# Reading a nanobody interface with PemK, substitution by substitution

Our starting design was a nanobody of 117 residues, modelled with its three CDR loops against the mRNA interferase PemK from Pseudomonadota.

The target sequence: MRGDLVTVAMQGDFGKPRPALVIQANQFSEHTSVTVLPVTSTLVAAPLLRITVQPTAENGLQKPSQVMLDKTMTLKREKIGPTFGHIGVDSMVEVERCLAVFLGIAN

The starting nanobody: QLQLVESGGGLVQAGGSMRLSCAASGSVDESYMGWHRQAPGKQRELVAAIFVDETNYDDSVKGRFTISRDNTKNTVYLQMNSLKVEDTAVYYCAREINPTREEPDYWGQGTQVTVSS

Structure prediction before any mutation:
Amino acid sequence: MRGDLVTVAMQGDFGKPRPALVIQANQFSEHTSVTVLPVTSTLVAAPLLRITVQPTAENGLQKPSQVMLDKTMTLKREKIGPTFGHIGVDSMVEVERCLAVFLGIAN
Amino acid sequence: QLQLVESGGGLVQAGGSMRLSCAASGSVDESYMGWHRQAPGKQRELVAAIFVDETNYDDSVKGRFTISRDNTKNTVYLQMNSLKVEDTAVYYCAREINPTREEPDYWGQGTQVTVSS
Repeated sequence: MRGDLVTVAMQGDFGKPRPALVIQANQFSEHTSVTVLPVTSTLVAAPLLRITVQPTAENGLQKPSQVMLDKTMTLKREKIGPTFGHIGVDSMVEVERCLAVFLGIAN
Repeated sequence: QLQLVESGGGLVQAGGSMRLSCAASGSVDESYMGWHRQAPGKQRELVAAIFVDETNYDDSVKGRFTISRDNTKNTVYLQMNSLKVEDTAVYYCAREINPTREEPDYWGQGTQVTVSS
């Protein structure tokens, strides 16, 4: 569901599954694909491209992490693994606002 | 809680084959499952992993080991061929649900594999 933090399958040499944030609207939850933003614990100073999210019990993150607004991915549903958390409302609002700016939908 | 139980370990001559099994008490069909091993005096290392339809292997076992999953039996396998003395280790099954943790969420008890020359 939208706002879930999930694991995603990525191709790579012995790579770990990566965390991602589901941004697809719930009305499309039966679609064969899921649109997500990758999440990383490698923090960089890029305030328009990265939203920093602190760990909470609800979101399941273990370290300060960043949602990567410039790396939107659409994956087949079978590439989506288990949900391990859910992003907080305040963080999701910030992600939505900044994503709209990145996509040229809002100013 | 979820339990992982390994079986199939034992003594085998170099060049031989062995299949390890990891039975889970619950569904594993969407989980990241891995086989790790720990040789005497060494740190535990990831050997093979399966997630959804993707598999990954440590370079030292590529072409010799095959990880697979039977979702109807909630079981993960490690087929080990062309075994070498350096493959001697305790082999652990592990499940990772939260990829942001530094260690897997669940571990089995381990099964000993001993490869004799």

All structures here, and the direction of every change in binding, were predicted by computation, and none was checked by experiment. Residues are numbered sequentially along each chain, not by an antibody scheme.

Let us begin with how the binder sat. In CDR1, Tyr32 rested on the target's Pro17. In CDR2, Phe51 covered PemK's Thr7, Val8, Ala9, Pro17 and Gly81, while Val52 touched its Ala9 and Lys79. The binder's Asp53 and Glu54 both formed salt bridges with that lysine.

Along CDR3, Ile97 leaned on the target's Pro82, and Asn98, Pro99 and Thr100 gathered around its Phe84. At the end of this stretch, the binder's Arg101 lay against PemK's Gln62, and its Glu102 paired with PemK's Lys63. Each step was built on the running best and compared with it.

## Step 1: Y32F/N56S

The first variant combined Y32F in CDR1 with N56S in CDR2, and it ranked higher. Where tyrosine had rested only on the target's Pro17, phenylalanine also reached Thr7, Val8 and Ala9, a largely nonpolar patch that plausibly suited a ring without a hydroxyl. Asn56 had just grazed PemK's Phe14 and Gly15, whereas serine lay against Phe14 and hydrogen-bonded to the Gly15 backbone.

Elsewhere, the binder's Ile97 gained a backbone hydrogen bond to the target's Thr7, while Phe51 let go of PemK's Pro17 and Val52 of its Lys79. Neither substitution could be credited alone, and both were carried forward.

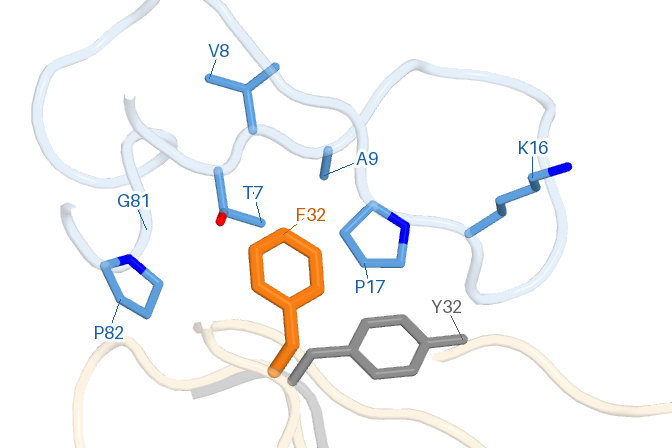
Y32F, with the old side chain in gray, the new one in orange and target residues, including Thr7, Val8, Ala9 and Pro17, in blue. In every panel, a dashed line is a polar contact in that particular model; only those that persist from model to model count as bonds in the text.

## Step 2: S56G/N98T

With S56G and N98T, the modelled interface deteriorated sharply. Ser56 had bonded to the backbone of the target's Gly15, and Asn98 to that of its Gly60 while also touching Phe84. The variant could not be placed reliably. Glycine lacks a hydroxyl and threonine has a shorter reach than asparagine, so either bond may have been lost.

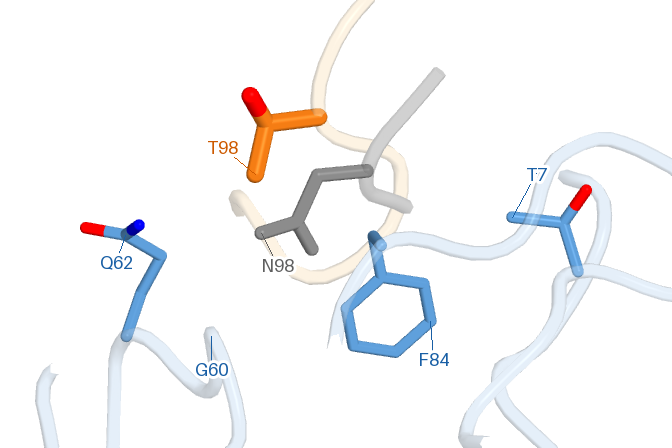
N98T beside the target's Thr7, Gly60, Gln62 and Phe84.

## Step 3: F32L

On its own, F32L was predicted to be strongly deleterious. Phenylalanine had spanned PemK's Thr7, Val8, Ala9 and Pro17, but with leucine no dependable binding arrangement emerged. Hydrophobicity alone was apparently insufficient, which suggested that this patch favored a broad, flat ring.

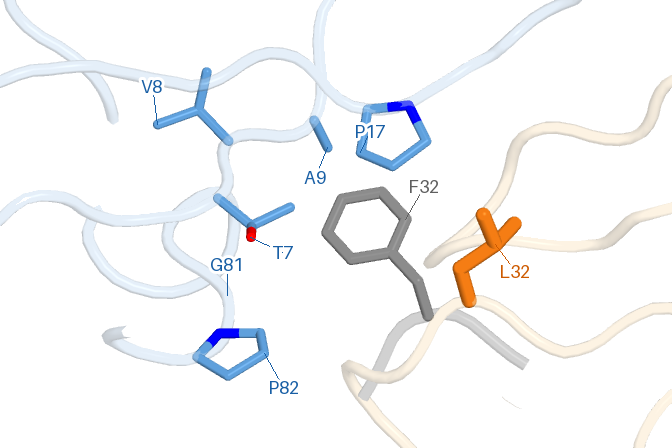
F32L among target residues including Thr7, Val8, Ala9 and Pro17.

## Step 4: F32L/T100W

Pairing F32L with T100W gave a design that ranked far lower. The binder's Thr100 had fitted against the target's Pro19, Gln62 and Phe84 and hydrogen-bonded to the Gln62 backbone. The variant's placement was uncertain. Tryptophan may have been too bulky, but F32L had already been costly alone, so we learned only that T100W did not rescue it.

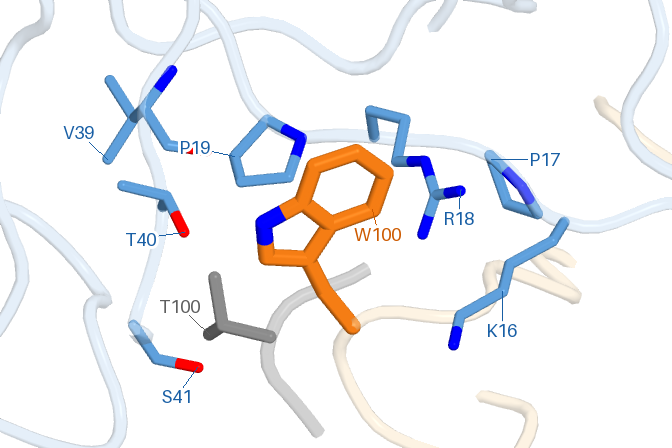
T100W, with the variant laid onto the earlier design's pose, near target residues including Pro17, Arg18, Pro19 and Val39.

## Step 5: F32N/E54D

F32N together with E54D underperformed badly in silico. No trustworthy complex remained to inspect. Asparagine removed the ring that had covered PemK's Thr7 to Ala9 and Pro17, and aspartate shortened an acid that had reached its Lys79. Either could have contributed.

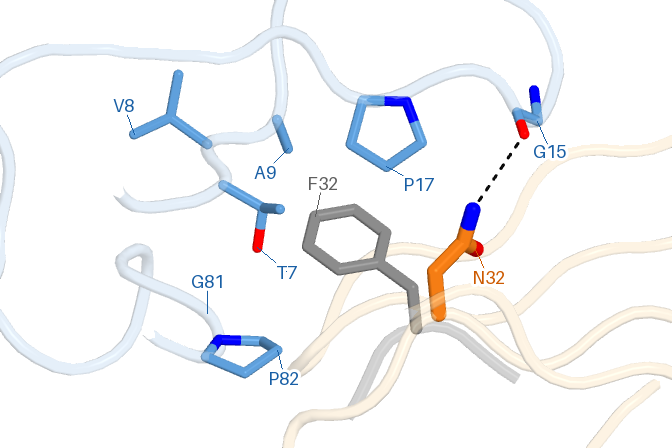
F32N facing target residues including Thr7, Val8, Ala9 and Pro17.

## Step 6: E96T

Next came E96T in CDR3, and the modelled interface improved greatly. Both glutamate and threonine touched the target's Pro17, and the only difference elsewhere was that the binder's Leu46 left PemK's Phe14. The contacts therefore did not explain so large a gain. Perhaps a compact, uncharged residue was easier to accommodate beside proline than a carboxylate, which is costly to shield from water. Thr96 joined the running best.

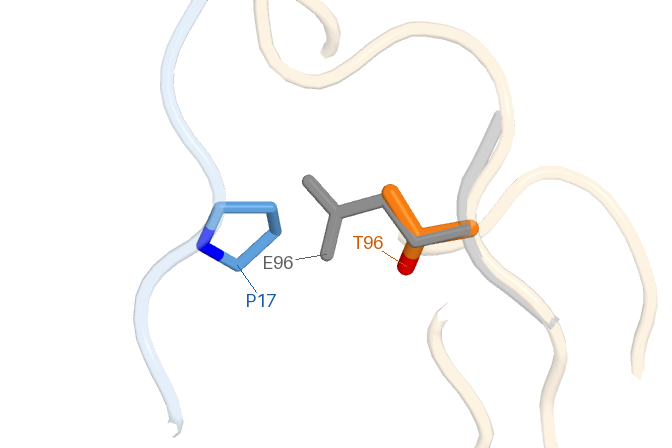
E96T next to the target's Pro17.

## Step 7: I97R

The I97R variant ranked far lower. Arginine kept both the backbone hydrogen bond to the target's Thr7 and the contact with Pro82, and it added a bond to the Thr83 backbone. The binder's Leu46 and Val52 also picked up PemK's Phe14 and Glu78, respectively. These added contacts did not account for the decline, although a long, charged chain may have suited the Pro82 surface less well than isoleucine.

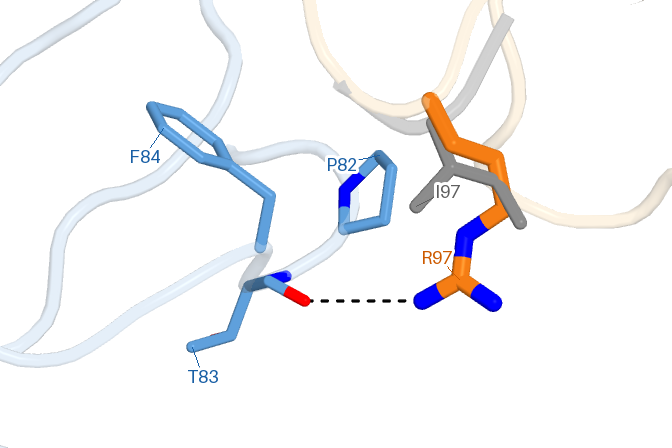
I97R alongside the target's Pro82, Thr83 and Phe84.

## Step 8: E30W

In CDR1, E30W was predicted to be neutral. Glutamate had only brushed PemK's Glu78, Ile80, Gly81 and Pro82, and tryptophan merely skimmed Gly81 and Pro82. The large ring seemed to find little to settle against, and the running best kept Glu30.

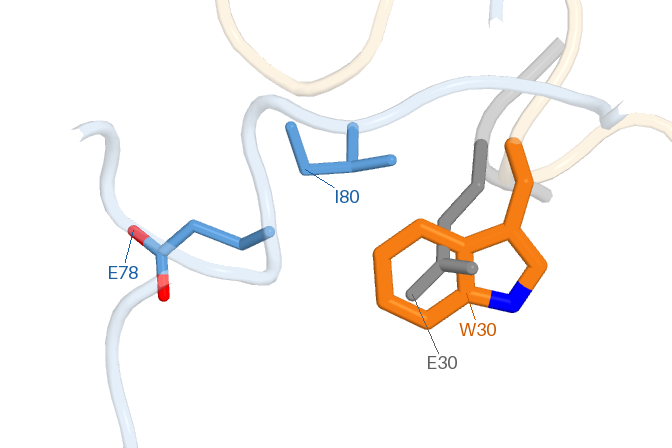
E30W near the target's Glu78 and Ile80.

## Step 9: F51M

With F51M, the modelled interface deteriorated. In the running best, Phe51 lay against the target's Ala9, Lys79 and Gly81. Methionine touched Thr7, Val8, Ala9 and Gly81, while the binder's Phe32 lost its hold on Thr7 through Ala9. The flexible chain appeared to take over its neighbor's surface, and new contacts from the binder's Leu46 and Val52 did not compensate.

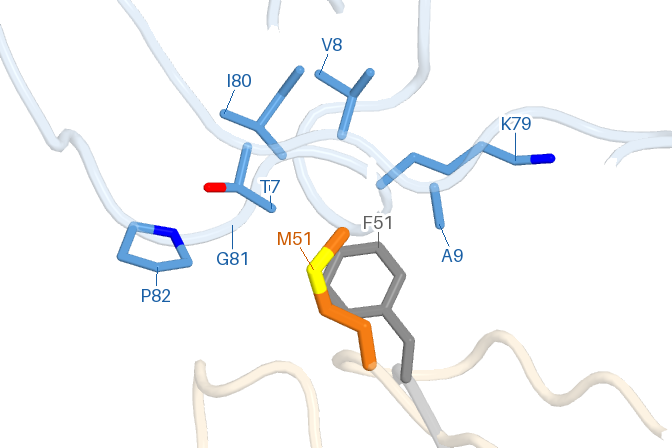
F51M with target residues including Thr7, Val8, Ala9, Lys79 and Gly81.

## Step 10: T55L/P99N

The combination of T55L and P99N was predicted to be highly deleterious. No convincing docked structure resulted. Thr55 had hardly reached the target's Phe14, whereas Pro99 had nestled among its Thr7, Pro17, Arg18, Pro19 and Phe84. That made losing proline the likelier cause, though this pair could not establish it.

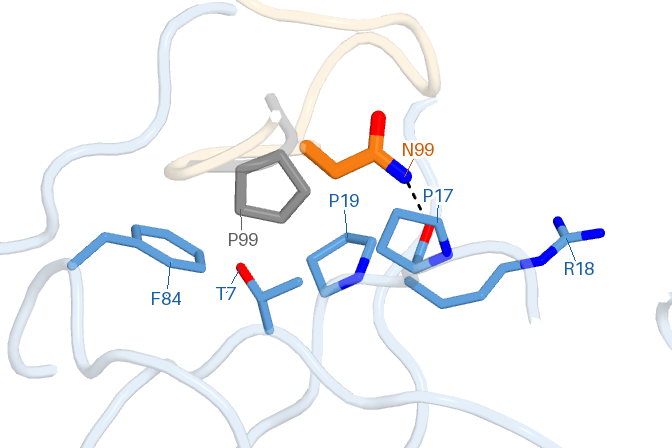
P99N amid the target's Thr7, Pro17, Arg18, Pro19 and Phe84.

## Step 11: E30Y

E30Y left the ranking about where it was. Tyrosine made fuller contact with the target's Glu78 than glutamate had, and the binder's Phe51 gained PemK's Ile80. As with tryptophan, aromatic bulk here brought no clear predicted benefit, and the substitution was not kept.

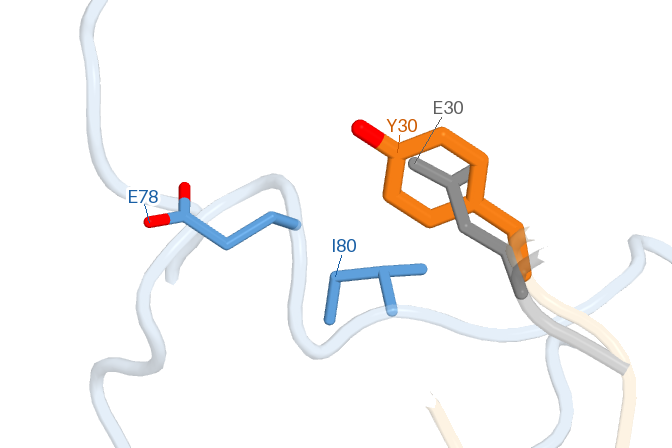
E30Y beside the target's Glu78 and Ile80.

## Step 12: I97Y/P99S

A variant carrying I97Y and P99S underperformed by a wide margin in silico. Its position on PemK was unresolved. Tyrosine put a larger group where isoleucine had met the target's Pro82, and serine removed the proline ring that had sat by its Pro19 and Phe84. Their effects could not be separated.

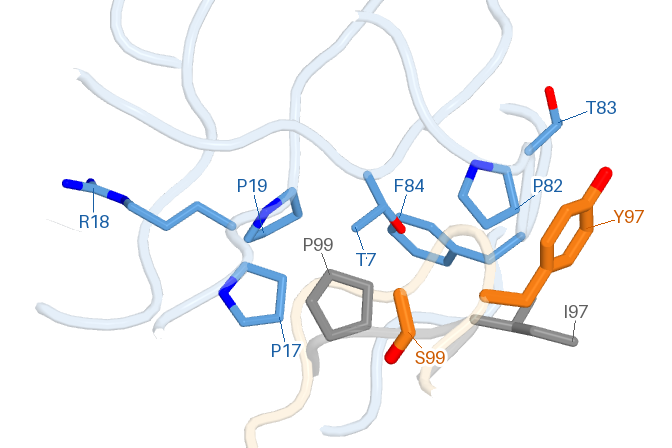
I97Y/P99S, with the variant laid onto the earlier design's pose, near target residues including Pro17, Pro19, Pro82 and Phe84.

## Step 13: F32L/D53Y

F32L returned, now with D53Y, and the design ranked far lower. Leucine held only the target's Pro17, while the binder's Phe51 shifted onto PemK's Thr7, Val8 and Pro17 and away from Lys79. Tyr53 gave up aspartate's salt bridge to that lysine and found no lasting partner. In CDR3, Thr96 lost the target's Pro17 and Pro99 its Arg18. Both substitutions removed contacts, so both may have mattered.

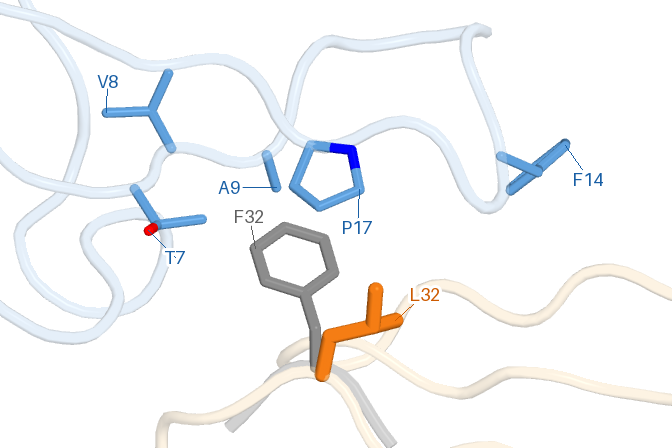
F32L against the target's Thr7, Val8, Ala9, Phe14 and Pro17.

## Step 14: T96F

The modelled interface deteriorated markedly with T96F. Phenylalanine touched PemK's Pro17 just as threonine had, so the contacts again offered no explanation. Since threonine far outranked both glutamate and phenylalanine, limited room at this position was a reasonable inference.

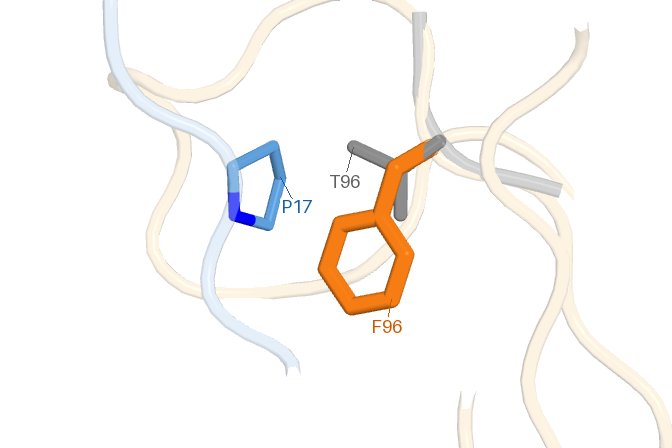
T96F beside the target's Pro17.

## Step 15: P99E

P99E was predicted to be severely deleterious. Proline's fit among the target's Thr7, Pro17, Arg18, Pro19 and Phe84 gave way to a complex too uncertain to interpret. One might have expected an acid to profit from Arg18, but this site seemed to prefer a compact, nonpolar ring.

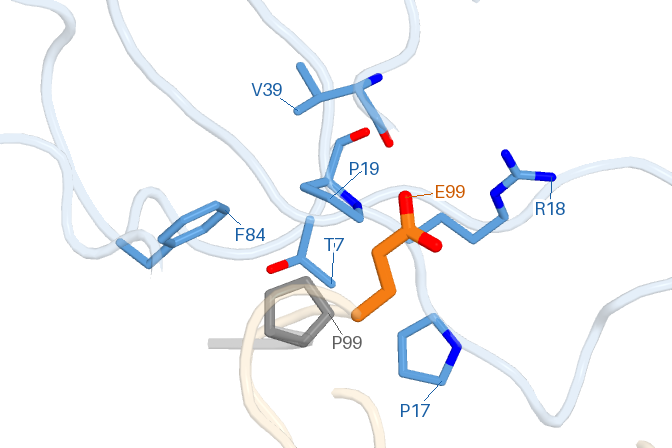
P99E, with the variant laid onto the earlier design's pose, among target residues including Pro17, Arg18, Pro19 and Phe84.

## Step 16: P99N

Tested alone, P99N also ranked far lower. Again the binder found no reliable placement, so this substitution could do the damage without T55L. Because asparagine is uncharged, charge could not be the whole story at this position. Proline probably supplied both a close fit by PemK's Pro19 and Phe84 and a backbone restraint that shaped CDR3.

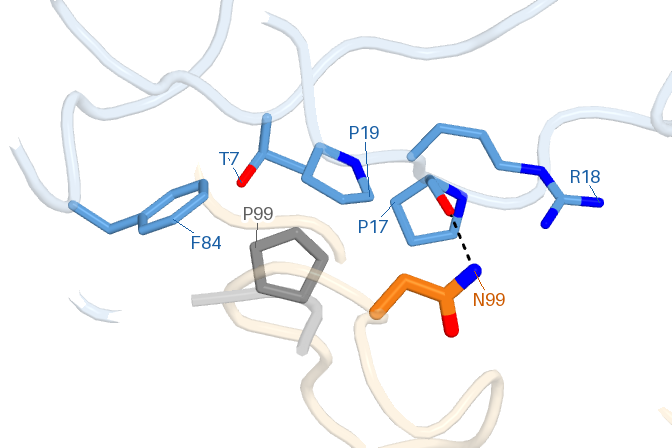
P99N with the target's Thr7, Pro17, Arg18, Pro19 and Phe84 around it.

## Step 17: E30R

E30R outperformed the running best in silico. Arginine settled against the target's Glu78, which glutamate had only grazed, while the binder's Ser56 lost contact with PemK's Phe14. Tyrosine had also reached Glu78 without benefit, so the gain plausibly came from placing a positive charge near that acid, although no salt bridge appeared. Arg30 was carried forward.

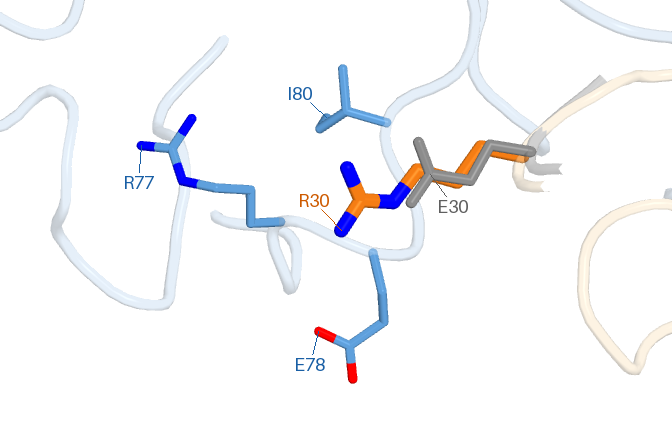
E30R near the target's Arg77, Glu78 and Ile80.

## Step 18: R30T/D53Y

Together, R30T and D53Y were predicted to be deleterious. Threonine lost the target's Glu78 and only skimmed Ile80, Gly81 and Pro82, while tyrosine again forfeited the Lys79 salt bridge without a stable replacement. The binder's Ser56 regained PemK's Phe14. Each substitution removed a charge that complemented the target, and either could explain the decline.

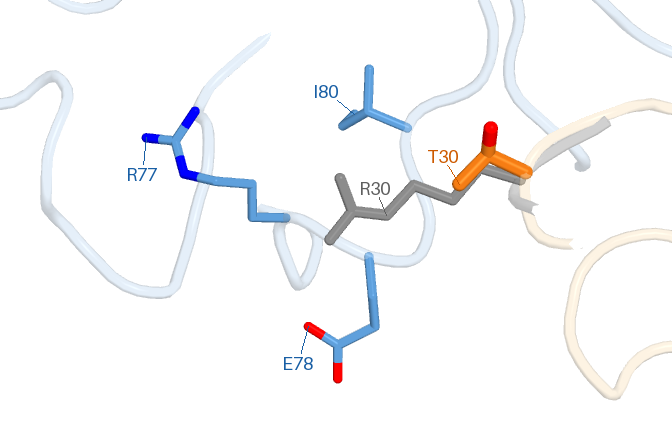
R30T alongside the target's Arg77, Glu78 and Ile80.

## Step 19: F32D

The F32D variant ranked lower. Phenylalanine had by now covered the target's Thr7, Val8, Ala9, Pro17 and Pro82, of which aspartate retained only Pro17. The binder's Phe51 moved onto PemK's Thr7 and Pro17, but its Glu54 lost both the target's Phe14 and the Lys79 salt bridge, and its Thr96 lost Pro17.

The penalty was milder than leucine's, albeit on a different running best. That pointed to the missing ring, more than to polarity, as the shared problem. Phe32 stayed.

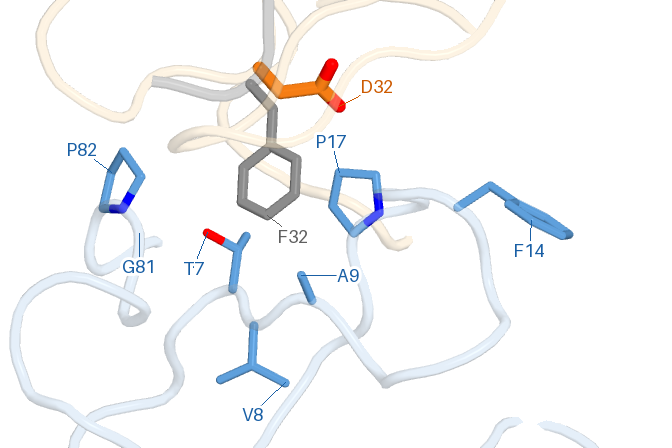
F32D among target residues including Thr7, Val8, Ala9, Pro17 and Pro82.

## The resulting design: E30R/Y32F/N56S/E96T

The best design overall was the one from step 17. It ranked far higher than the start, and its interface was predicted with confidence.

Its sequence: QLQLVESGGGLVQAGGSMRLSCAASGSVDRSFMGWHRQAPGKQRELVAAIFVDETSYDDSVKGRFTISRDNTKNTVYLQMNSLKVEDTAVYYCARTINPTREEPDYWGQGTQVTVSS

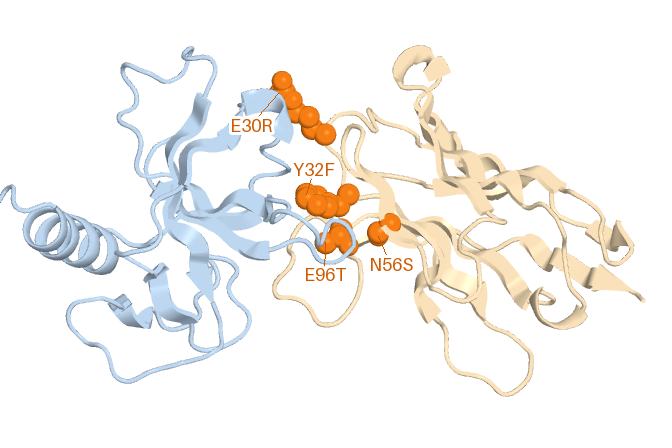
The whole final complex, with PemK in pale blue, the binder in pale orange and the side chains of E30R/Y32F/N56S/E96T as orange spheres.

So what did PemK want from a binder? At the center, the predictions favored aromatic rings at binder positions 32 and 51, with Phe32 covering the target's Thr7 to Ala9 and Pro17, and Phe51 lying toward its Lys79 and Gly81. In CDR3 they favored a small, uncharged threonine at 96, nonpolar isoleucine at 97 and, especially, proline at 99.

Around that center, they favored complementary charges: Arg30 near the target's Glu78, with Asp53 and Glu54 facing its Lys79 and Glu102 facing its Lys63. The binder's small polar residues Ser56, Asn98 and Thr100 supplied hydrogen bonds to the target backbone. Among these surrounding positions, only 30 was varied alone, so the other preferences were less certain.

The predictions argued against giving up either central ring, replacing Pro99, or putting glutamate or phenylalanine at 96 or arginine at 97. Aromatic bulk at 30 made little difference. They favored side chains whose shape and charge suited the local surface, and extra contacts alone did not ensure a higher rank.